Mutating a minibinder against a clostridial ACT domain protein

The surface covered by the binder was an exposed strand edge and the neighbouring helix of EOM69_04080, a UPF0735 ACT domain-containing protein from Clostridia. Nothing here was measured in a lab: structures and outcomes alike were computed.

Target sequence: MEKKERLFLVSESALPEGMRAVCEAQELLRQGKARTVGEAVCAVGISRSAYYKYRDHVRPFFDAYQGKIMTLQAVLADRAGLLSVFLNVLAKAGINVLTVNQNIPIGGEASITLSLHTGQMKITVEAMTKKLLALDGVVNVQVVLSS

Starting binder, 94 residues: SPPIDARARVEVTVDVDGRTYRATLLIHVKEIAPGELILSLVLIVYRDDGSEAIEPIERNRGHGSRDPRRIAAAVQSVADTLILIAQNNLRLAQ

Backbone model:
């Protein structure tokens, strides 16, 4: 698919029921509440053909983990390997990283914004923040709530 | 020189704990102001049945050089970070 398709952000209530059901089936599969496509589509009341028709064309923004999405803002020294160490701390805490946005470094420091899924988080936000701030080169860490 | 606006789609693999996942890497390099580029990469990782194994991962990085070799190195660095994140997220999904 070489030609660019325009993508749109659409509220859940504006989606046709069939597309919402596909998103629900995708969520069940990702959560492990359904182990097969057959189980997922049966649970949400759609056909396999409807699922495959839309699977590659619609997905939830912040998907089924929406109530568990956390935005983290941090300032890191612009140092090779520091972001990787930072990301590994998040992974060990049971955090899935969804996005990483980084500005051009200013004064040897880079601002980053991360979108994180915390549904499997093994430690408190306070403990996570302390671990991240303990890394050499991490200047600031701030949690921002998202709706 | 005209503003940079380049896109690529690359098929890659993500290896985690002895298992190999097929993945698509979407790359967009865009000059948003004179000498200011944004490198936008998205990694989509698939199960054997073609469904997404994890939520697609996106990294955007500001970059201050039009030098093609520096751009390529920065794109590679962003891609390497996306692969690391994918490996970590795949471990958590299991």
């Amino acid at each position: 698919m070489e030609k660019k398709e325009r993508l749109f952000l659409v509220s859940e209530s504006a989606l046709p029921e069939g597309m919402r059901a596909v998103c629900e089936a995708q969520e069940l599969l990702r959560q492990g509440k359904a182990r097969t496509v057959g189980e997922a589509v049966c649970a949400v009341g759609i056909s396999r053909s409807a699922y495959y028709k839309y699977r590659d064309h619609v997905r939830p923004f912040f998907d089924a983990y929406q109530g568990k999405i956390m935005t983290l803002q941090a300032v890191l020294a612009d140092r090779a390997g520091l972001l990787s160490v930072f990301l590994n701390v998040l992974a060990k805490a049971g955090i899935n990283v969804l996005t990483v946005n980084q500005n051009i470094p200013i004064g040897g420091e880079a601002s980053i914004t991360l979108s994180l899924h915390t549904g499997q988080m093994k430690i408190t936000v306070e403990a996570m923040t302390k671990k991240l701030l303990a890394l050499d080169g991490v200047v600031n860490v701030q949690v921002v709530l998202s709706s | 020189s005209p503003p940079i606006d380049a896109r690529a789609r690359v098929e890659v693999t993500v290896d985690v704990d002895g298992r190999t996942y097929r993945a698509t890497l979407l790359i967009h390099v865009k000059e948003i102001a004179p000498g200011e580029l944004i490198l936008s990469l998205v990694l989509i990782v698939y199960r054997d049945d073609g469904s997404e194994a994890i939520e697609p991962i996106e990294r955007n990085r500001g970059h201050g050089s039009r030098d093609p070799r520096r751009i390529a190195a920065a794109v590679q660095s962003v891609a390497d970070t996306l692969i690391l994140i994918a490996q970590n997220n795949l471990r958590l999904a299991q």

In the starting model, the binder's fourth strand paired with the target strand through backbone hydrogen bonds to Leu98, Val100 and Gln102. The binder's helix lay across the target's Ser84, Leu87, Asn88 and Ala91 and reached the stretch from Gly94 to Val97. Each candidate carried several binder mutations and was compared with the parent sequence, meaning the best design up to that point.

1. The first candidate combined V10R, R61L and G62E. Val10, in the binder's first strand, had no stable contact with the target. On the pairing strand, Arg61 grazed the target's Gln102, and Gly62 made a backbone bond with it. The set was predicted to be favorable for binding and became the parent sequence. Leu61 now rested against Gln102, while Glu62 kept the backbone bond, added contact with the target's Asn103 and Ile104, and hydrogen-bonded to the Ile104 backbone. Arg10 stayed out of the interface. Glycine has no side chain and is a poor strand former, so replacing it plausibly steadied the strand and covered more target, though no single mutation could be credited.

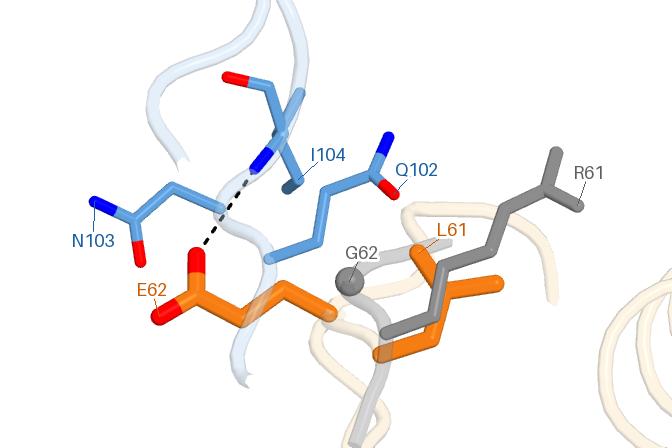
G62E and R61L near the target's Gln102, Asn103 and Ile104, with old side chains gray, new ones orange and target residues blue. The close-ups each come from a single predicted structure, whose polar contacts are dashed; some don't hold up in repeat predictions, and the text doesn't count them.

2. Next came I57A and L92F. Ile57, on the pairing strand, brushed the target's Val97 and Leu98. Leu92, on the helix, sat against the target's Gly94, Ile95 and Asn96, with a backbone hydrogen bond to Gln120. The predicted affinity trailed far behind that of the parent sequence. No reliable bound arrangement emerged, so there were no new contacts to interpret. The phenyl ring may have been too bulky for its site, or alanine may have left the strand poorly supported.

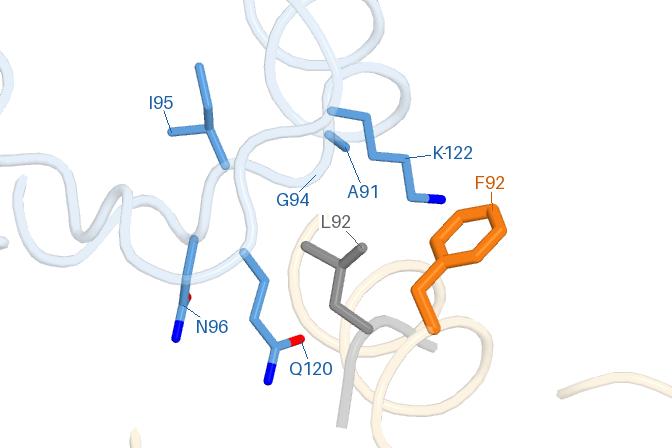
L92F with the target's Gly94, Ile95, Asn96 and Gln120.

3. This candidate paired E36R with R59Y. Glu36, in the third strand, had no lasting target contact. Arg59, on the pairing strand, lay against the target's Val100 and hydrogen-bonded to Gln102. Following these mutations, the complex showed greatly improved predicted binding, and the candidate became the parent sequence. Tyr59 preserved those interactions and also reached the target's Leu83, whereas Arg36 made no regular contact. Tyrosine was the likelier contributor, since its ring suits a nonpolar leucine and valine patch while its hydroxyl can still hydrogen-bond, but it was never tested alone.

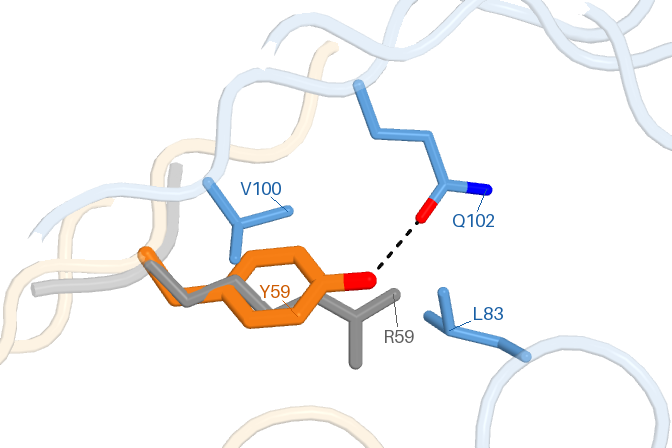
R59Y with the target's Leu83, Val100 and Gln102.

4. L84H, N88H and L92T all fell on the binder's helix. Leu84 touched the target's Ser84, the binder's Asn88 hydrogen-bonded to the target's Asn88 and touched Ala91, and Leu92 covered the target's Gly94 to Asn96. The way I saw it, the prediction was a loss for binding. His84 bonded to the target's Asn88, His88 to the backbone of Ala91 and Ile95, and Thr92 to Asn96. These new hydrogen bonds apparently did not make up for the lost leucine contacts and asparagine pairing, perhaps because polar groups must shed water to enter an interface.

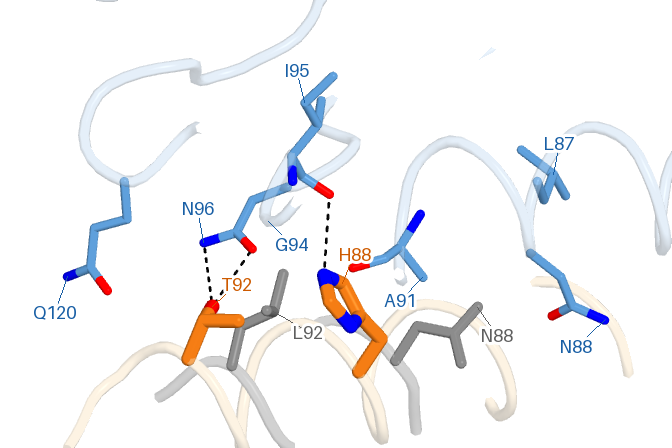
L92T and N88H with the target's Asn88, Ala91, Ile95 and Asn96.

5. E58Q and N89R were tried together. Glu58, on the pairing strand, made backbone bonds with the target's Leu98 and Val100. Asn89, on the helix, touched the target's Asn96 and bonded to the Val97 backbone. With this pair, the model suggested, the binder might well bind the target far less avidly. Both new residues kept those contacts, but the binder's Leu92 lost its hold on the target's Ile95, Asn96 and Gln120. I suspected that the long arginine, about one turn from Leu92, had pushed that end of the helix out of position.

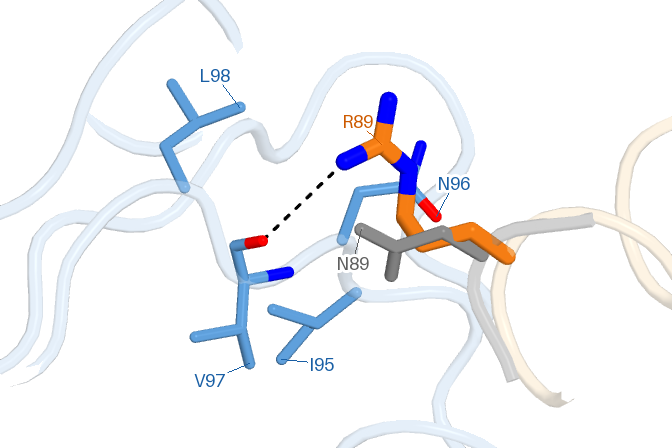
N89R with the target's Asn96 and Val97.

6. I57L, E58N and E62A all altered the pairing strand. Ile57 skimmed the target's Val97 and Leu98, Glu58 paired with Leu98 and Val100, and Glu62 paired with Gln102 while touching Asn103 and Ile104. These mutations were expected to leave affinity essentially intact, and the parent sequence stayed. Those contacts all survived, and Asn58 also met the target's Thr99. Even alanine at 62 reached Asn103 and Ile104, suggesting that the glutamate's charge was dispensable.

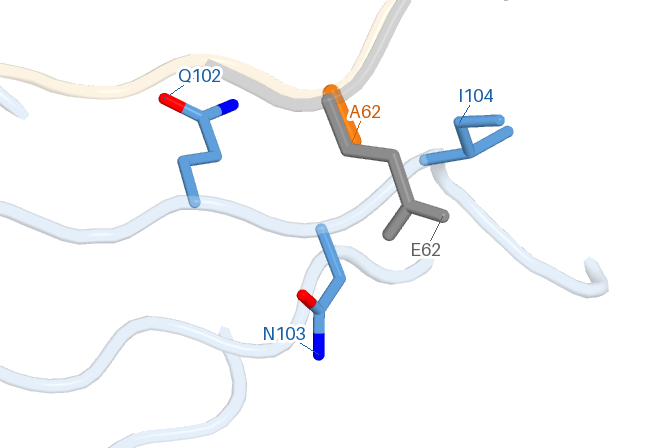
E62A with the target's Gln102, Asn103 and Ile104.

7. This candidate carried G64N, N89L and L92H. Gly64, in a binder loop, only just reached the target's Ile104. Asn89 bonded to the target's Val97 backbone, and Leu92 lay over Gly94 to Asn96. The combination was computed to be strongly unfavorable for binding. Asn64 made firmer contact with Ile104, but Leu89, whose side chain cannot hydrogen-bond, lost the link to Val97 and kept only Asn96. His92 touched just the target's Ala91, and the bond between the binder's and target's Asn88 disappeared. Loosening of the helix was the likely cause.

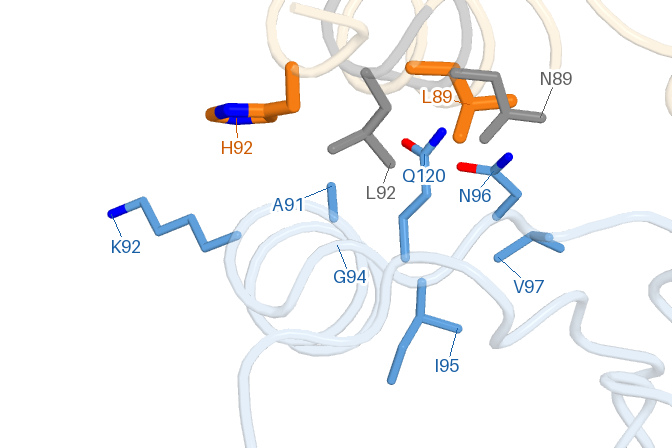
L92H and N89L with the target's Ala91, Asn96 and Val97.

8. E58T and G64M replaced the glutamate that paired with the target's Leu98 and Val100 and the loop glycine at the fringe of Ile104. The modelled affinity roughly equalled that of the parent sequence, which was retained. Thr58 kept the pairing and touched the target's Thr99, and Met64 leaned on Ile104. These extra contacts may have been too peripheral to matter.

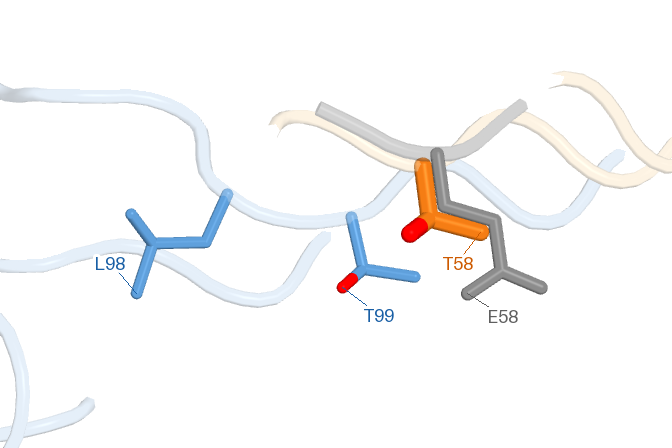
E58T with the target's Leu98 and Thr99.

9. E55D and E62D each shortened an acidic side chain. Glu55, in a loop, touched the target's Leu98, and Glu62 met Gln102, Asn103 and Ile104. Following these mutations, predicted binding was about unchanged. Both aspartates reproduced the old contacts, so neither site seemed to need glutamate's extra reach.

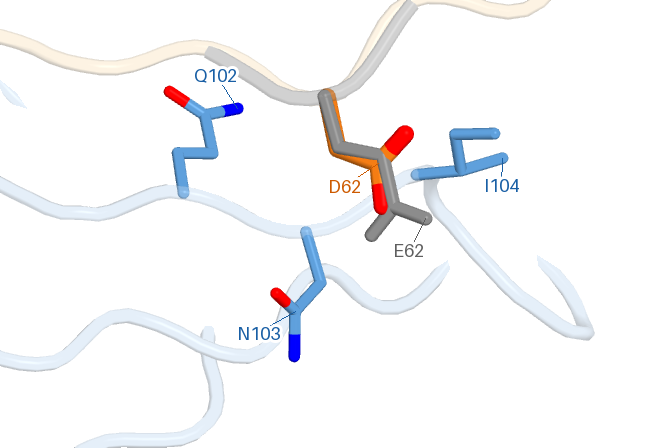
E62D with the target's Gln102, Asn103 and Ile104.

10. E58S and E62M removed the charges from the strand residues that paired with the target's Leu98 and Val100, and with Gln102, respectively. To my eye, this was a non-event for predicted binding. Ser58 added a hydrogen bond to the target's Thr99, and Met62 still touched Asn103 and Ile104. The pairing persisted, presumably because it used main-chain atoms that these substitutions left in place.

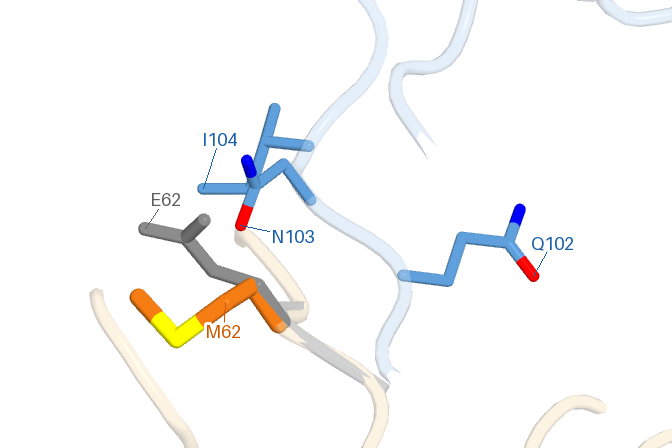
E62M with the target's Gln102, Asn103 and Ile104, the old binder overlaid on the new pose.

11. P56W and E58L replaced a loop proline that lightly touched the target's Leu98 and the glutamate paired with Leu98 and Val100. With them, the binder might well bind just as before, according to the model. The binder shifted on the target, with Trp56 against the target's Arg59 and Leu58 maintaining the pairing. The binder's Glu55 lost the target's Leu98, and Leu92 lost its bond to Gln120. The new tryptophan contact may simply have offset these losses.

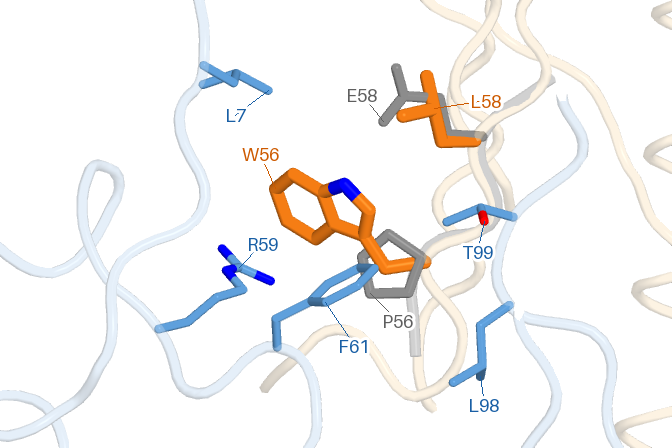
E58L and P56W with the target's Arg59, Leu98 and Thr99, the old binder overlaid on the new pose.

12. E62G, N89Q and L92Q came next. Glu62 met the target's Gln102 to Ile104, Asn89 engaged Asn96 and Val97, and Leu92 covered Gly94 to Asn96. The trio was expected to lower affinity for the target. Gly62 kept its backbone bond but lost Asn103 and Ile104, and Gln92 exchanged the leucine's contacts for a bond to the target's Ala91 backbone. Gln89 behaved like asparagine, which pointed to position 62, position 92 or both.

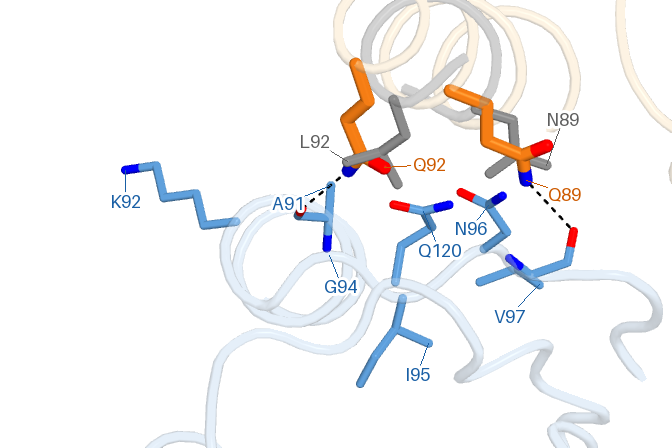
L92Q and N89Q with the target's Ala91, Asn96 and Val97.

13. E58R reversed the charge of the residue paired with the target's Leu98 and Val100, and L92N replaced the leucine over Gly94 to Asn96. The pair was predicted to be about neutral for binding and was not carried forward. Arg58 kept the pairing. Asn92 still touched the target's Gly94 and hydrogen-bonded to Asn96 and the backbone of Ala91 and Ile95. Asparagine is close to leucine in size and shape, so it may have fitted where the other replacements did not, with polar bonds standing in for nonpolar contact.

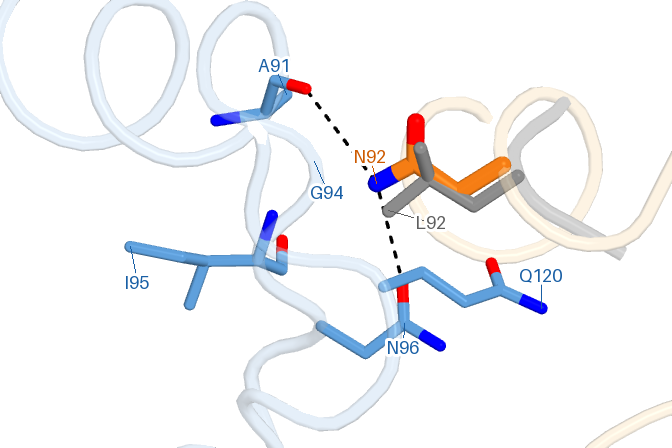
L92N with the target's Ala91, Gly94, Ile95 and Asn96, the old binder overlaid on the new pose.

14. I57V and L84M were conservative swaps. Ile57 grazed the target's Val97 and Leu98, and Leu84 touched Ser84. The computed affinity was on a par with that of the parent sequence. Val57 kept the light contacts, Met84 also reached the target's Leu87, and the binder's Glu58 picked up Thr99. Both positions seemed to accept another nonpolar side chain of similar size.

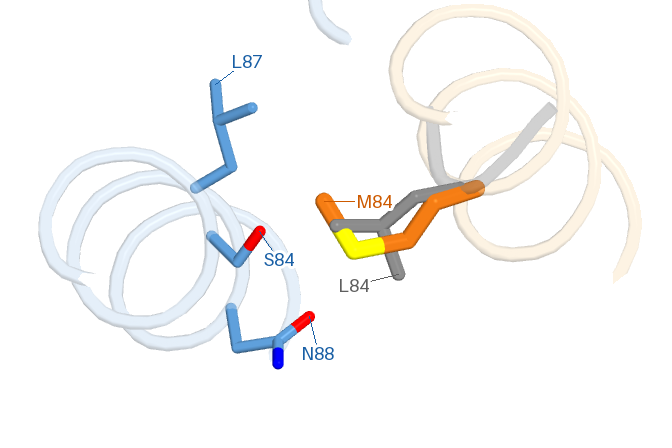
L84M with the target's Ser84, Leu87 and Asn88.

15. This candidate combined L37P, E58R and A93Q. Leu37 in the third strand and Ala93 on the helix had no persistent target contact, while Glu58 paired with the target's Leu98 and Val100. Following these mutations, the complex showed essentially unchanged modelled binding. Pro37 and Gln93 remained uninvolved, Arg58 preserved the pairing, and the binder's Arg36 came against the target's Ile104. The main contacts were undisturbed, which probably explained the result.

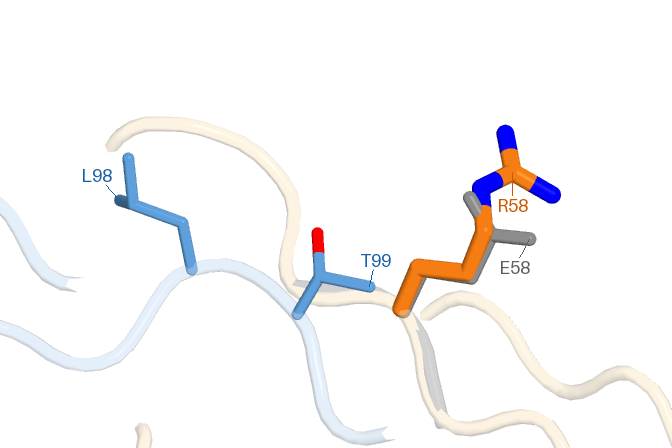
E58R with the target's Leu98 and Thr99, the old binder overlaid on the new pose.

The best design overall was candidate 3, carrying V10R, E36R, R59Y, R61L and G62E. Its interface was modelled with confidence, and its predicted binding was far better than that of the starting binder.

Final sequence: SPPIDARARREVTVDVDGRTYRATLLIHVKEIAPGRLILSLVLIVYRDDGSEAIEPIEYNLEHGSRDPRRIAAAVQSVADTLILIAQNNLRLAQ

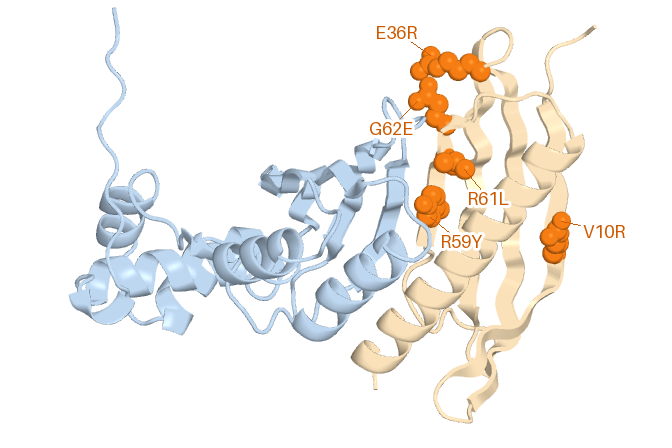
The whole final complex, with the target pale blue, the binder pale orange and the side chains that differ from the start as orange spheres.

For this target, the predictions favored a strand paired with its Leu98, Val100 and Gln102 through binder positions 58, 60 and 62. Position 58 accepted varied side chains, and 62 accepted alanine, aspartate, glutamate or methionine, all of which reached further than glycine. The favored strand also had Tyr59 over the target's Leu83 and Val100, and Leu61 against Gln102. Asn60, bonded to the target's Asn101, was never varied, nor was Ile85, against its Leu87 and Val97.

The helix appeared less forgiving. The predictions favored leucine or methionine at 84, asparagine at 88 facing the target's Asn88, a compact hydrogen-bond donor such as asparagine at 89 for the Val97 backbone, and leucine, or possibly asparagine, at 92. Although these changes were only tested in combinations, the predictions argued against histidine at 84 or 88, arginine or leucine at 89, and phenylalanine, histidine, threonine or glutamine at 92. Extra contacts at the margins brought no evident predicted gain.